# Mutating a nanobody against an HxlR family regulator

The target, an HxlR family transcriptional regulator from Novosphingobium: MGLQQISRQTDGTSGAALAQAPAHKARRWYQDGCGAAQALELMGERWSLLIARELLLGARRFNEIRAALPGLSAKILSERLETLEASGVVQPCLLPPPVSARAYGLTQWGQGLEDVLRSLVRWAHREGDVQGEELPLTPVALMLALRSWLVPERIGKLDLWVAFDIAEQRFAARVRASGMTIHPGGAALRAPDLRFTARSARDLHEVLFSGAERDVPEKGLRSEGDPALADRFAGLFAQAGPEPL

The starting nanobody (VHH): QVQLQESGGGLVQPGGSLRLSCAASGFTFSDQAMSWVRQAPGEGREWVSGIMDFPGITDYADSVKGRFTIARDNVKNTLYLLMDSLKSDDTAVYYCAKPIPGVDLFDIDDIDSWGQGTQVTVSS

Folding the sequences together gives this model.
């Protein structure tokens, strides 16, 4: 059984009314026609963009999203998902065997939020923000950071498969002249050239962006593959932003 | 407004059977996971069984597995609990419960609405 979009009916009328969305569910916070204000009408509620972030690399079950975002209650998550579904950003779907569970994914239109999130990541970054550097990252947030800070000019002739095992999540990235693509679950065409294992996405972030030691057994932090190639891979990324005030 | 009305409780001897029903209204029943929860005298509430809005997905507490069967009728908007091989430890008030929309695990702390309960008493 594959992923499917589910339509909802809100008032129990006959099937003849199924083509119409309920107009009374629309909410308008601003009297402003700017595209930025329209984006805030859709995504401006607390948690909404972070929920979308967690769905960038595939559909997730409700409690997986909740676990990824500490402080987000089940009630609020339910309300946000309902709103995001009604606006066409998120769709319910059924995960295939063996899990065979209800999940939420981004629609094709919702997937376009990655460009927005990468722009926010780059714009908001400030050099030397010690308080922000102590905060945890989700594995998906790390993958977003890699795509946000990739310096394409540094790729050259590389064609790499890089595996990431971060806590309970696995990703496969391919880096080549056209850029970096990242897939959940590691459906690699061949054995990876590099593998990074971490208990914490924050620890791996420091390896790749700040030159931290990449083999620290007590942290579950480990790299496999050619050390020169691991150095080259880490060198593909560069963060930049204004100094903190 | 969500309304959940249980029925079918009563007094039964050990080894007997009962069927509980819960009539649901005020929400789209076919789109919601549903649960049965019980509360024995002097104890906290205990999750008993749950059924997802997708066909064929049910779960049970270990204490009732193999003896109880949860079922739903989406045409009649009714949830059922078929209880066989009843034991004195099954004596409790049984509640029909509606989880928070979207949850994919059954957790007593994530229940949105409760019925009034129906008493089941198992005694010789």
């Amino acid at each position: 059984m594959g992923l499917q979009q589910i339509s909802r009916q809100t008032d129990g009328t006959s099937g003849a009314a199924l083509a119409q969305a309920p107009a009374h569910k629309a909410r308008r916070w601003y009297q402003d026609g700017c595209g930025a204000a329209q984006a805030l009408e859709l995504m401006g509620e607390r948690w909404s963009l972070l929920i979308a972030r967690e769905l960038l690399l595939g559909a997730r079950r409700f409690n997986e999203i909740r676990a990824a975002l500490p402080g987000l209650s089940a009630k609020i998550l339910s309300e946000r998902l309902e709103t995001l579904e009604a606006s066409g950003v998120v769709q319910p779907c059924l995960l295939p065997p063996p899990v065979s569970a209800r999940a939420y994914g981004l629609t094709q239109w919702g997937q376009g939020l990655e460009d927005v999130l990468r722009s926010l990541v780059r714009w908001a970054h400030r050099e030397g923000d010690v308080q922000g550097e102590e905060l945890p990252l989700t594995p998906v947030a790390l993958m977003l950071a890699l795509r946000s800070w990739l310096v394409p000019e540094r790729i050259g002739k590389l064609d790499l498969w890089v595996a990431f095992d971060i806590a309970e999540q696995r990703f496969a990235a391919r880096v080549r002249a056209s850029g970096m693509t990242i897939h959940p679950g590691g459906a690699a065409l061949r054995a990876p050239d590099l593998r990074f294992t971490a208990r914490s996405a924050r620890d791996l972030h420091e390896v790749l962006f700040s030159g931290a030691e990449r083999d620290v057994p007590e942290k579950g932090l480990r790299s496999e593959g050619d050390p020169a190639l691991a150095d080259r891979f880490a060198g593909l990324f560069a963060q930049a932003g204004p100094e903190p005030l | 407004q969500v309304q959940l009305q249980e029925s079918g409780g009563g007094l039964v001897q050990p080894g007997g059977s009962l069927r509980l029903s819960c009539a649901a209204s005020g929400f789209t029943f076919s789109d919601q996971a549903m649960s049965w929860v019980r509360q024995a005298p002097g104890e906290g509430r205990e999750w008993v069984s749950g059924i997802m809005d997708f066909p064929g997905i049910t779960d049970y507490a270990d204490s009732v597995k193999g003896r109880f069967t949860i079922a739903r009728d989406n045409v009649k908007n009714t949830l059922y609990l078929l209880m066989d091989s009843l034991k004195s430890d099954d004596t409790a008030v049984y509640y029909c419960a509606k989880p928070i929309p979207g949850v994919d695990l059954f957790d007593i702390d994530d229940i949105d609405s409760w019925g009034q309960g129906t008493q089941v008493t198992v005694s010789s």

The site combined target helix residues F62, N63, R66, A74, K75 and S78 with strand residues L94 and R102 and loop residue R61. The nanobody engaged it mainly through CDR3, while CDR2 placed D53 against target R102 and F54 against target L94. Numbering is sequential along each chain and follows no antibody scheme.

All structures and mutation effects here were inferred from computational predictions, not measured. Each trial was made on, and compared with, the best design so far, called the parent.

## Trial 1: L105->S

With L105->S made, binding was predicted to be comparable. This CDR3 leucine rested against target N63, and serine hydrogen-bonded to that residue instead. The exchange seemed even in this background, and the parent kept leucine.

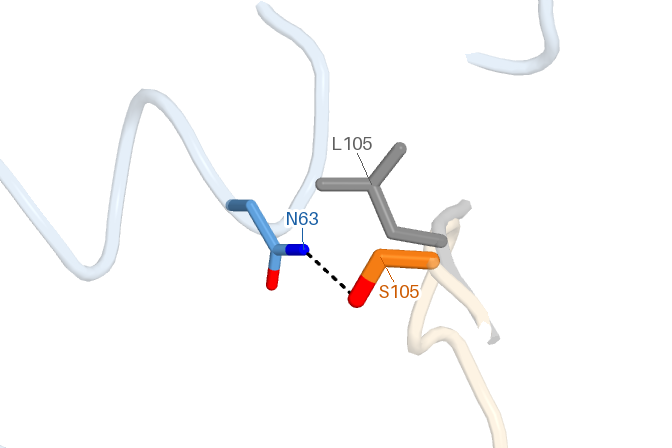
L105->S beside target N63, with the old side chain gray, the new one orange and the target residue blue. Here and below, any dashes link polar atoms that lie close in one sampled model; the discussion ignores those that don't recur across predictions.

## Trial 2: V103->Y

The predicted effect of V103->Y was weaker binding. In CDR3, valine lay against target F62 while its backbone hydrogen-bonded to target R102. The tyrosine variant could not be placed reliably, perhaps because its ring needed more room than the site offered.

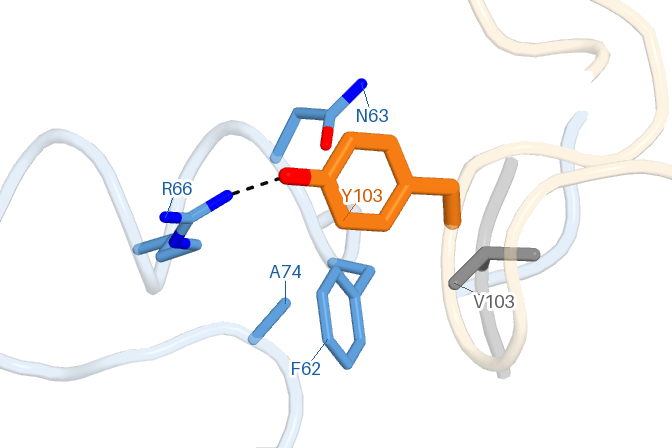
V103->Y with target F62, N63, R66 and A74.

## Trial 3: V103->D

Here V103->D was examined, and predicted binding was diminished. No dependable binding mode emerged. Aspartate is near valine in size, but would put a charge against the nonpolar ring of target F62, a plausible penalty. Valine stayed.

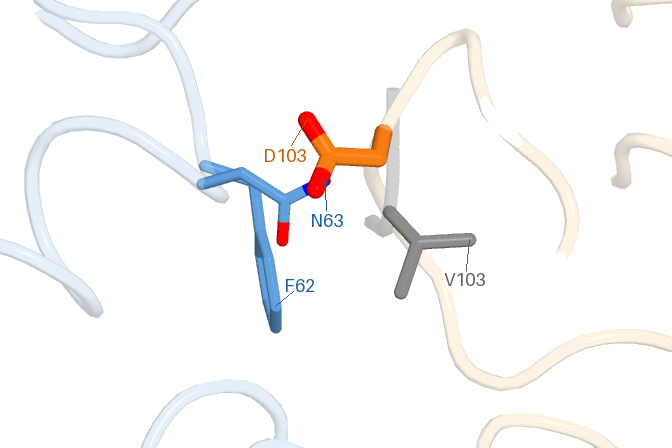
V103->D laid onto the parent's pose, with target F62 and N63.

## Trial 4: A33->Y

All told, the A33->Y variant was predicted to bind more weakly. This CDR1 alanine had no consistent target contact, and the variant's placement was uncertain, so the contacts offered no explanation. The starting design remained the parent.

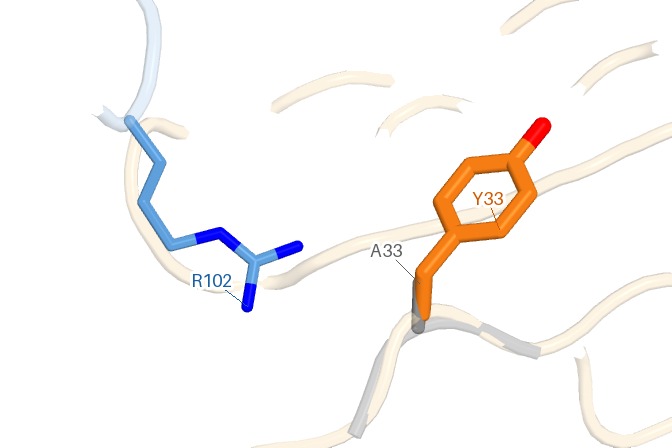
A33->Y laid onto the parent's pose, with target R102.

## Trial 5: G102->R

With G102->R in place, binding was expected to be better. The CDR3 glycine had only grazed target F62, R102 and Y104. In a shifted pose, arginine packed against target F62, L81, E82 and Y104, hydrogen-bonded to the S78 backbone and formed salt bridges with E82 and E85.

Arginine's long stem can cover nonpolar surface while its charged tip reaches acidic groups, which probably suited this mixed patch. The variant became the parent.

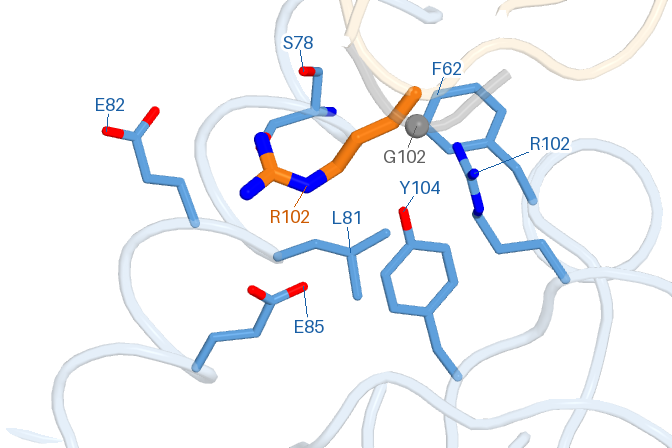
G102->R with target F62, S78, L81, E82, E85, R102 and Y104.

## Trial 6: V103->L

The expected effect of V103->L was much weaker binding. Valine still sat against target F62 in the new parent, whereas leucine gave no trustworthy complex. Since leucine is also hydrophobic, valine's compact, beta-branched shape probably mattered too.

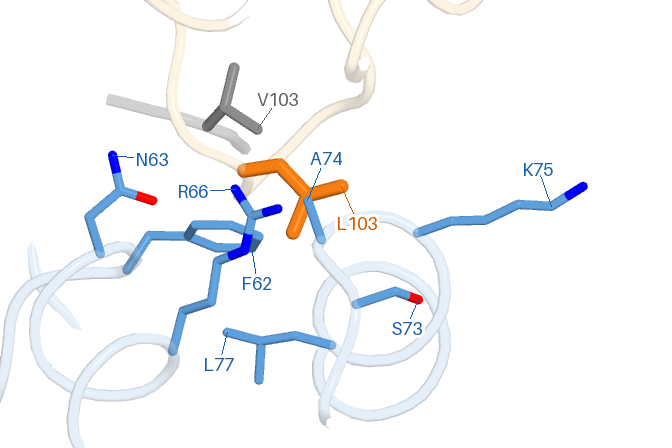
V103->L laid onto the parent's pose, with target residues including F62, N63, R66 and A74.

## Trial 7: R102->K

When binder R102->K was examined, modelled binding was diminished. Lysine kept the positive charge facing target E82 and E85, yet the variant had no well-defined pose. Charge alone seemed insufficient: arginine's flat guanidinium group offers broader packing and more hydrogen-bond donors than lysine's amine.

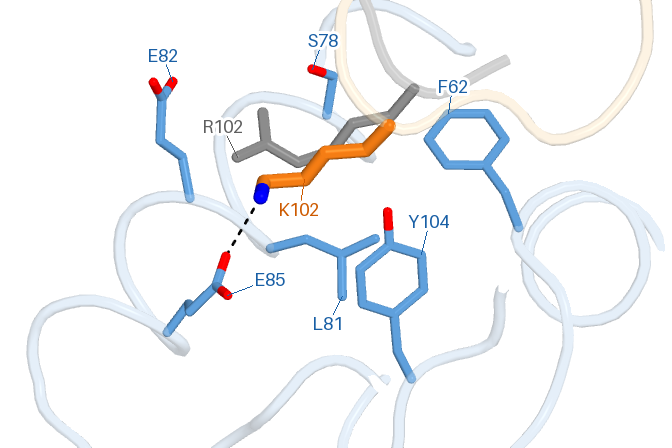
Binder R102->K with target F62, S78, L81, E82, E85 and Y104.

## Trial 8: D104->E

Overall, the D104->E variant was computed to bind more weakly. The CDR3 aspartate formed a salt bridge with target R61 and hydrogen-bonded to the F62 and N63 backbones and the N63 side chain. Glutamate kept the salt bridge and the F62 bond but lost the hydrogen bonds to N63. Its extra methylene probably pushed the carboxylate out of register, and aspartate stayed.

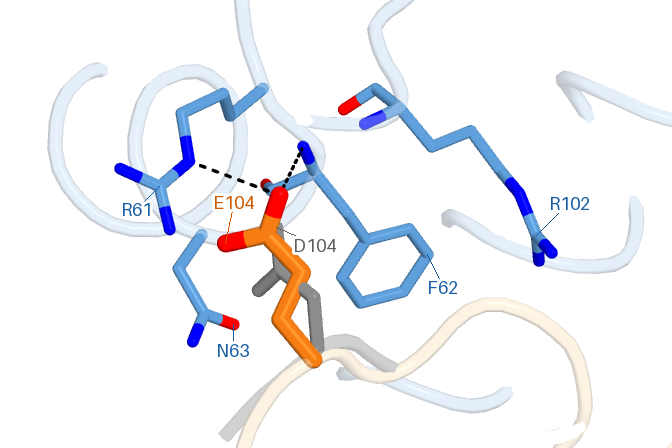
D104->E with target R61, F62, N63 and R102.

## Trial 9: D110->K

With D110->K made, binding was predicted to be far poorer. This CDR3 aspartate formed a salt bridge with target R66. The lysine variant could not be positioned with confidence, consistent with an attraction turning into repulsion.

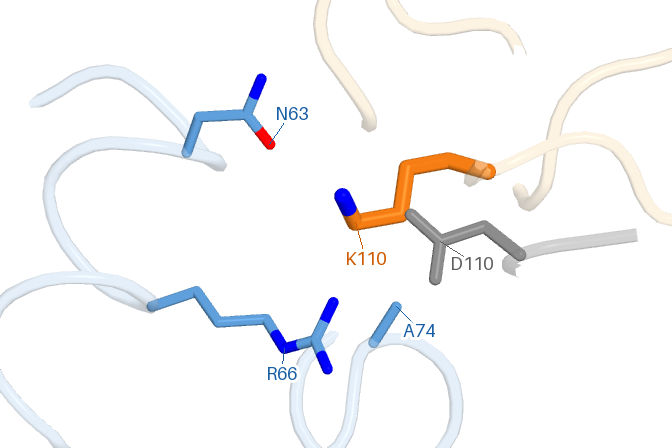
D110->K with target N63, R66 and A74.

## Trial 10: D104->Q

The computed effect of D104->Q was much weaker binding, and no reliable arrangement was found. Glutamine shares glutamate's extra length and also lacks the charge that paired with target R61. That double change may explain why it fared worse than glutamate.

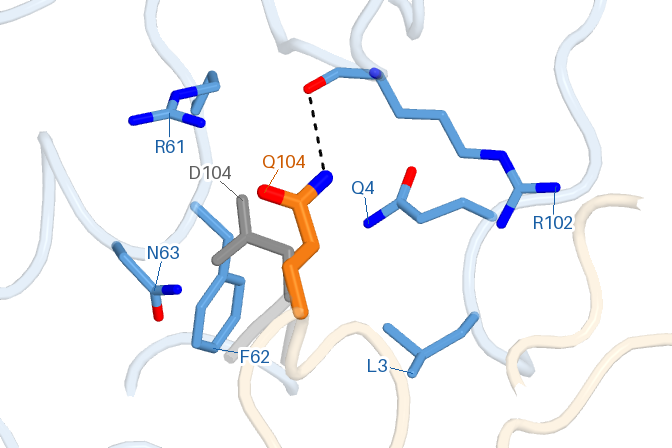
D104->Q with target residues including R61, F62, N63 and R102.

## Trial 11: L105->W

Here L105->W was tested, and it reduced predicted binding. Tryptophan leaned on target N63 as leucine had, but the pose moved. The large indole found no new partner and may have disturbed the loop's fit, so it was not kept.

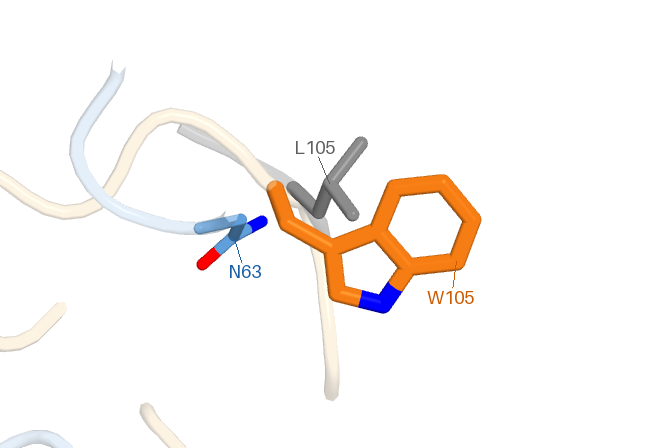
L105->W with target N63.

## Trial 12: I100->Y

All told, the I100->Y variant was predicted to bind more strongly. At this CDR3 position, both side chains lay against target A74 and K75, but with tyrosine, binder D110 also gained contact with A74. A flat ring may have covered the alanine and the lysine's nonpolar stem better, helping the loop settle. This variant became the parent, carrying R102 along.

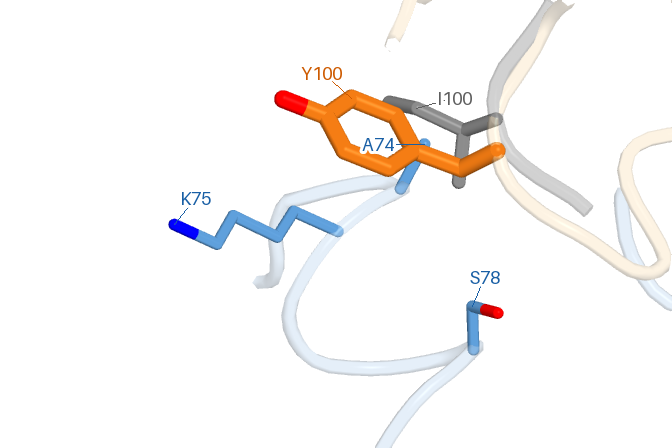
I100->Y with target A74, K75 and S78.

## Trial 13: D110->I

With D110->I introduced, binding was expected to be poorer. Aspartate paired with target R66 and touched A74, while isoleucine only brushed them. Binder D104 also gained packing against target R61 but lost its bond to the F62 backbone. Together with the lysine result, this suggested that position 110 needed its negative charge.

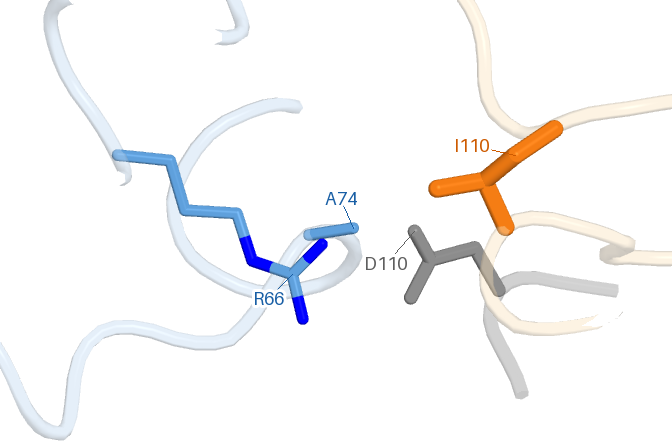
D110->I with target R66 and A74.

## Trial 14: Y100->L

The predicted effect of Y100->L was much weaker binding. Leucine still met target A74 and K75. Elsewhere, binder F54 gained contact with target R102, and binder D104 lost its bond to the target F62 backbone. These changes hardly explained so large a drop, though the ring may have helped position CDR3. Tyrosine stayed.

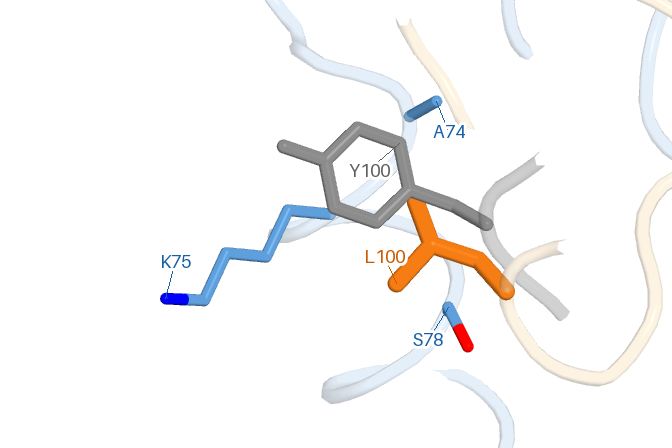
Y100->L with target A74, K75 and S78.

## Trial 15: R102->T

When binder R102->T was examined, computed binding was greatly diminished, and the pose was uncertain. Short, neutral threonine presumably could neither span target F62, L81 and Y104 nor pair with E82 and E85. The parent kept arginine.

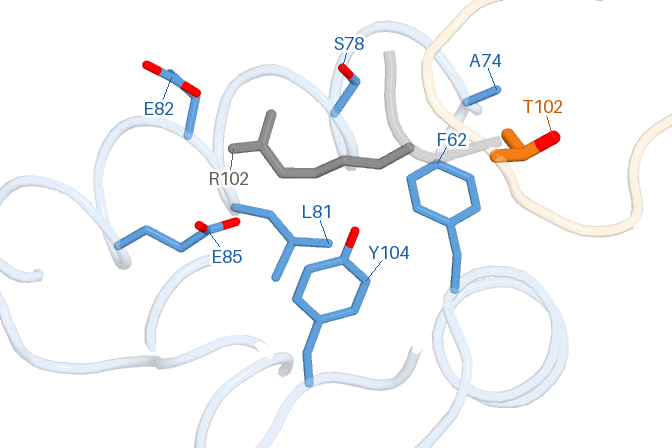
Binder R102->T laid onto the parent's pose, with target residues including F62, L81, E82, E85 and Y104.

## Trial 16: L105->S

Overall, the L105->S variant of this parent was predicted to bind more strongly, and it was kept. Serine again replaced packing against target N63 with a hydrogen bond, a natural match for an amide.

The same exchange had made little difference in trial 1, and the local contacts did not explain why. Binder R102 and Y100 may have seated the loop so that the bond counted for more.

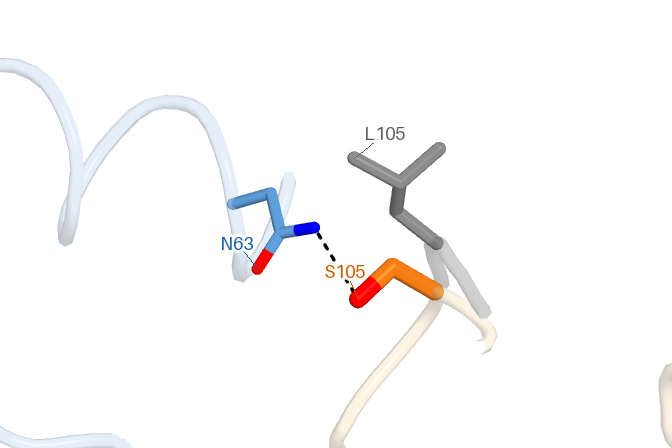
L105->S with target N63, the earlier binder laid onto the new pose.

## The resulting design

The best design carried I100->Y + G102->R + L105->S. It was predicted to bind far better than the start, with moderate confidence in the modelled interface.

Its sequence: QVQLQESGGGLVQPGGSLRLSCAASGFTFSDQAMSWVRQAPGEGREWVSGIMDFPGITDYADSVKGRFTIARDNVKNTLYLLMDSLKSDDTAVYYCAKPYPRVDSFDIDDIDSWGQGTQVTVSS

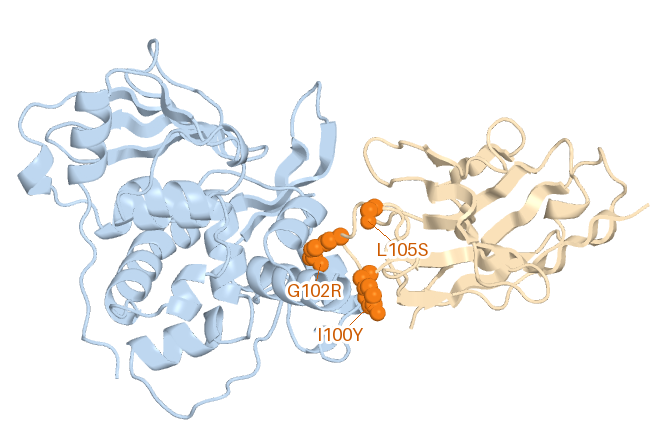
The whole final complex, with the target pale blue, the binder pale orange and side chains that differ from the start as orange spheres.

## What this target wants from a binder

The predictions favored an interface carried by CDR3. Binder position 102 did best with arginine, reaching across target F62, L81 and Y104 to E82 and E85. Aspartate was preferred at binder 104, facing target R61 and N63, and at 110, facing target R66.

Around those charges, they favored tyrosine at binder 100 over target A74 and K75, compact valine at 103 against F62 and, with the other mutations present, serine at 105 beside N63. Binder P101 bonded through its backbone to target S78, and CDR2 residues D53, F54 and P55 met the target's strands, but these positions were not varied.

On the binder, the predictions argued against lysine or a short side chain at 102, extra length or loss of charge at 104, and removing the acid at 110. They also disfavored leucine at 100, added bulk or negative charge at 103, and large aromatics at 33 and 105. Even conservative swaps lowered predicted binding, so side-chain shape appeared to matter alongside charge and polarity.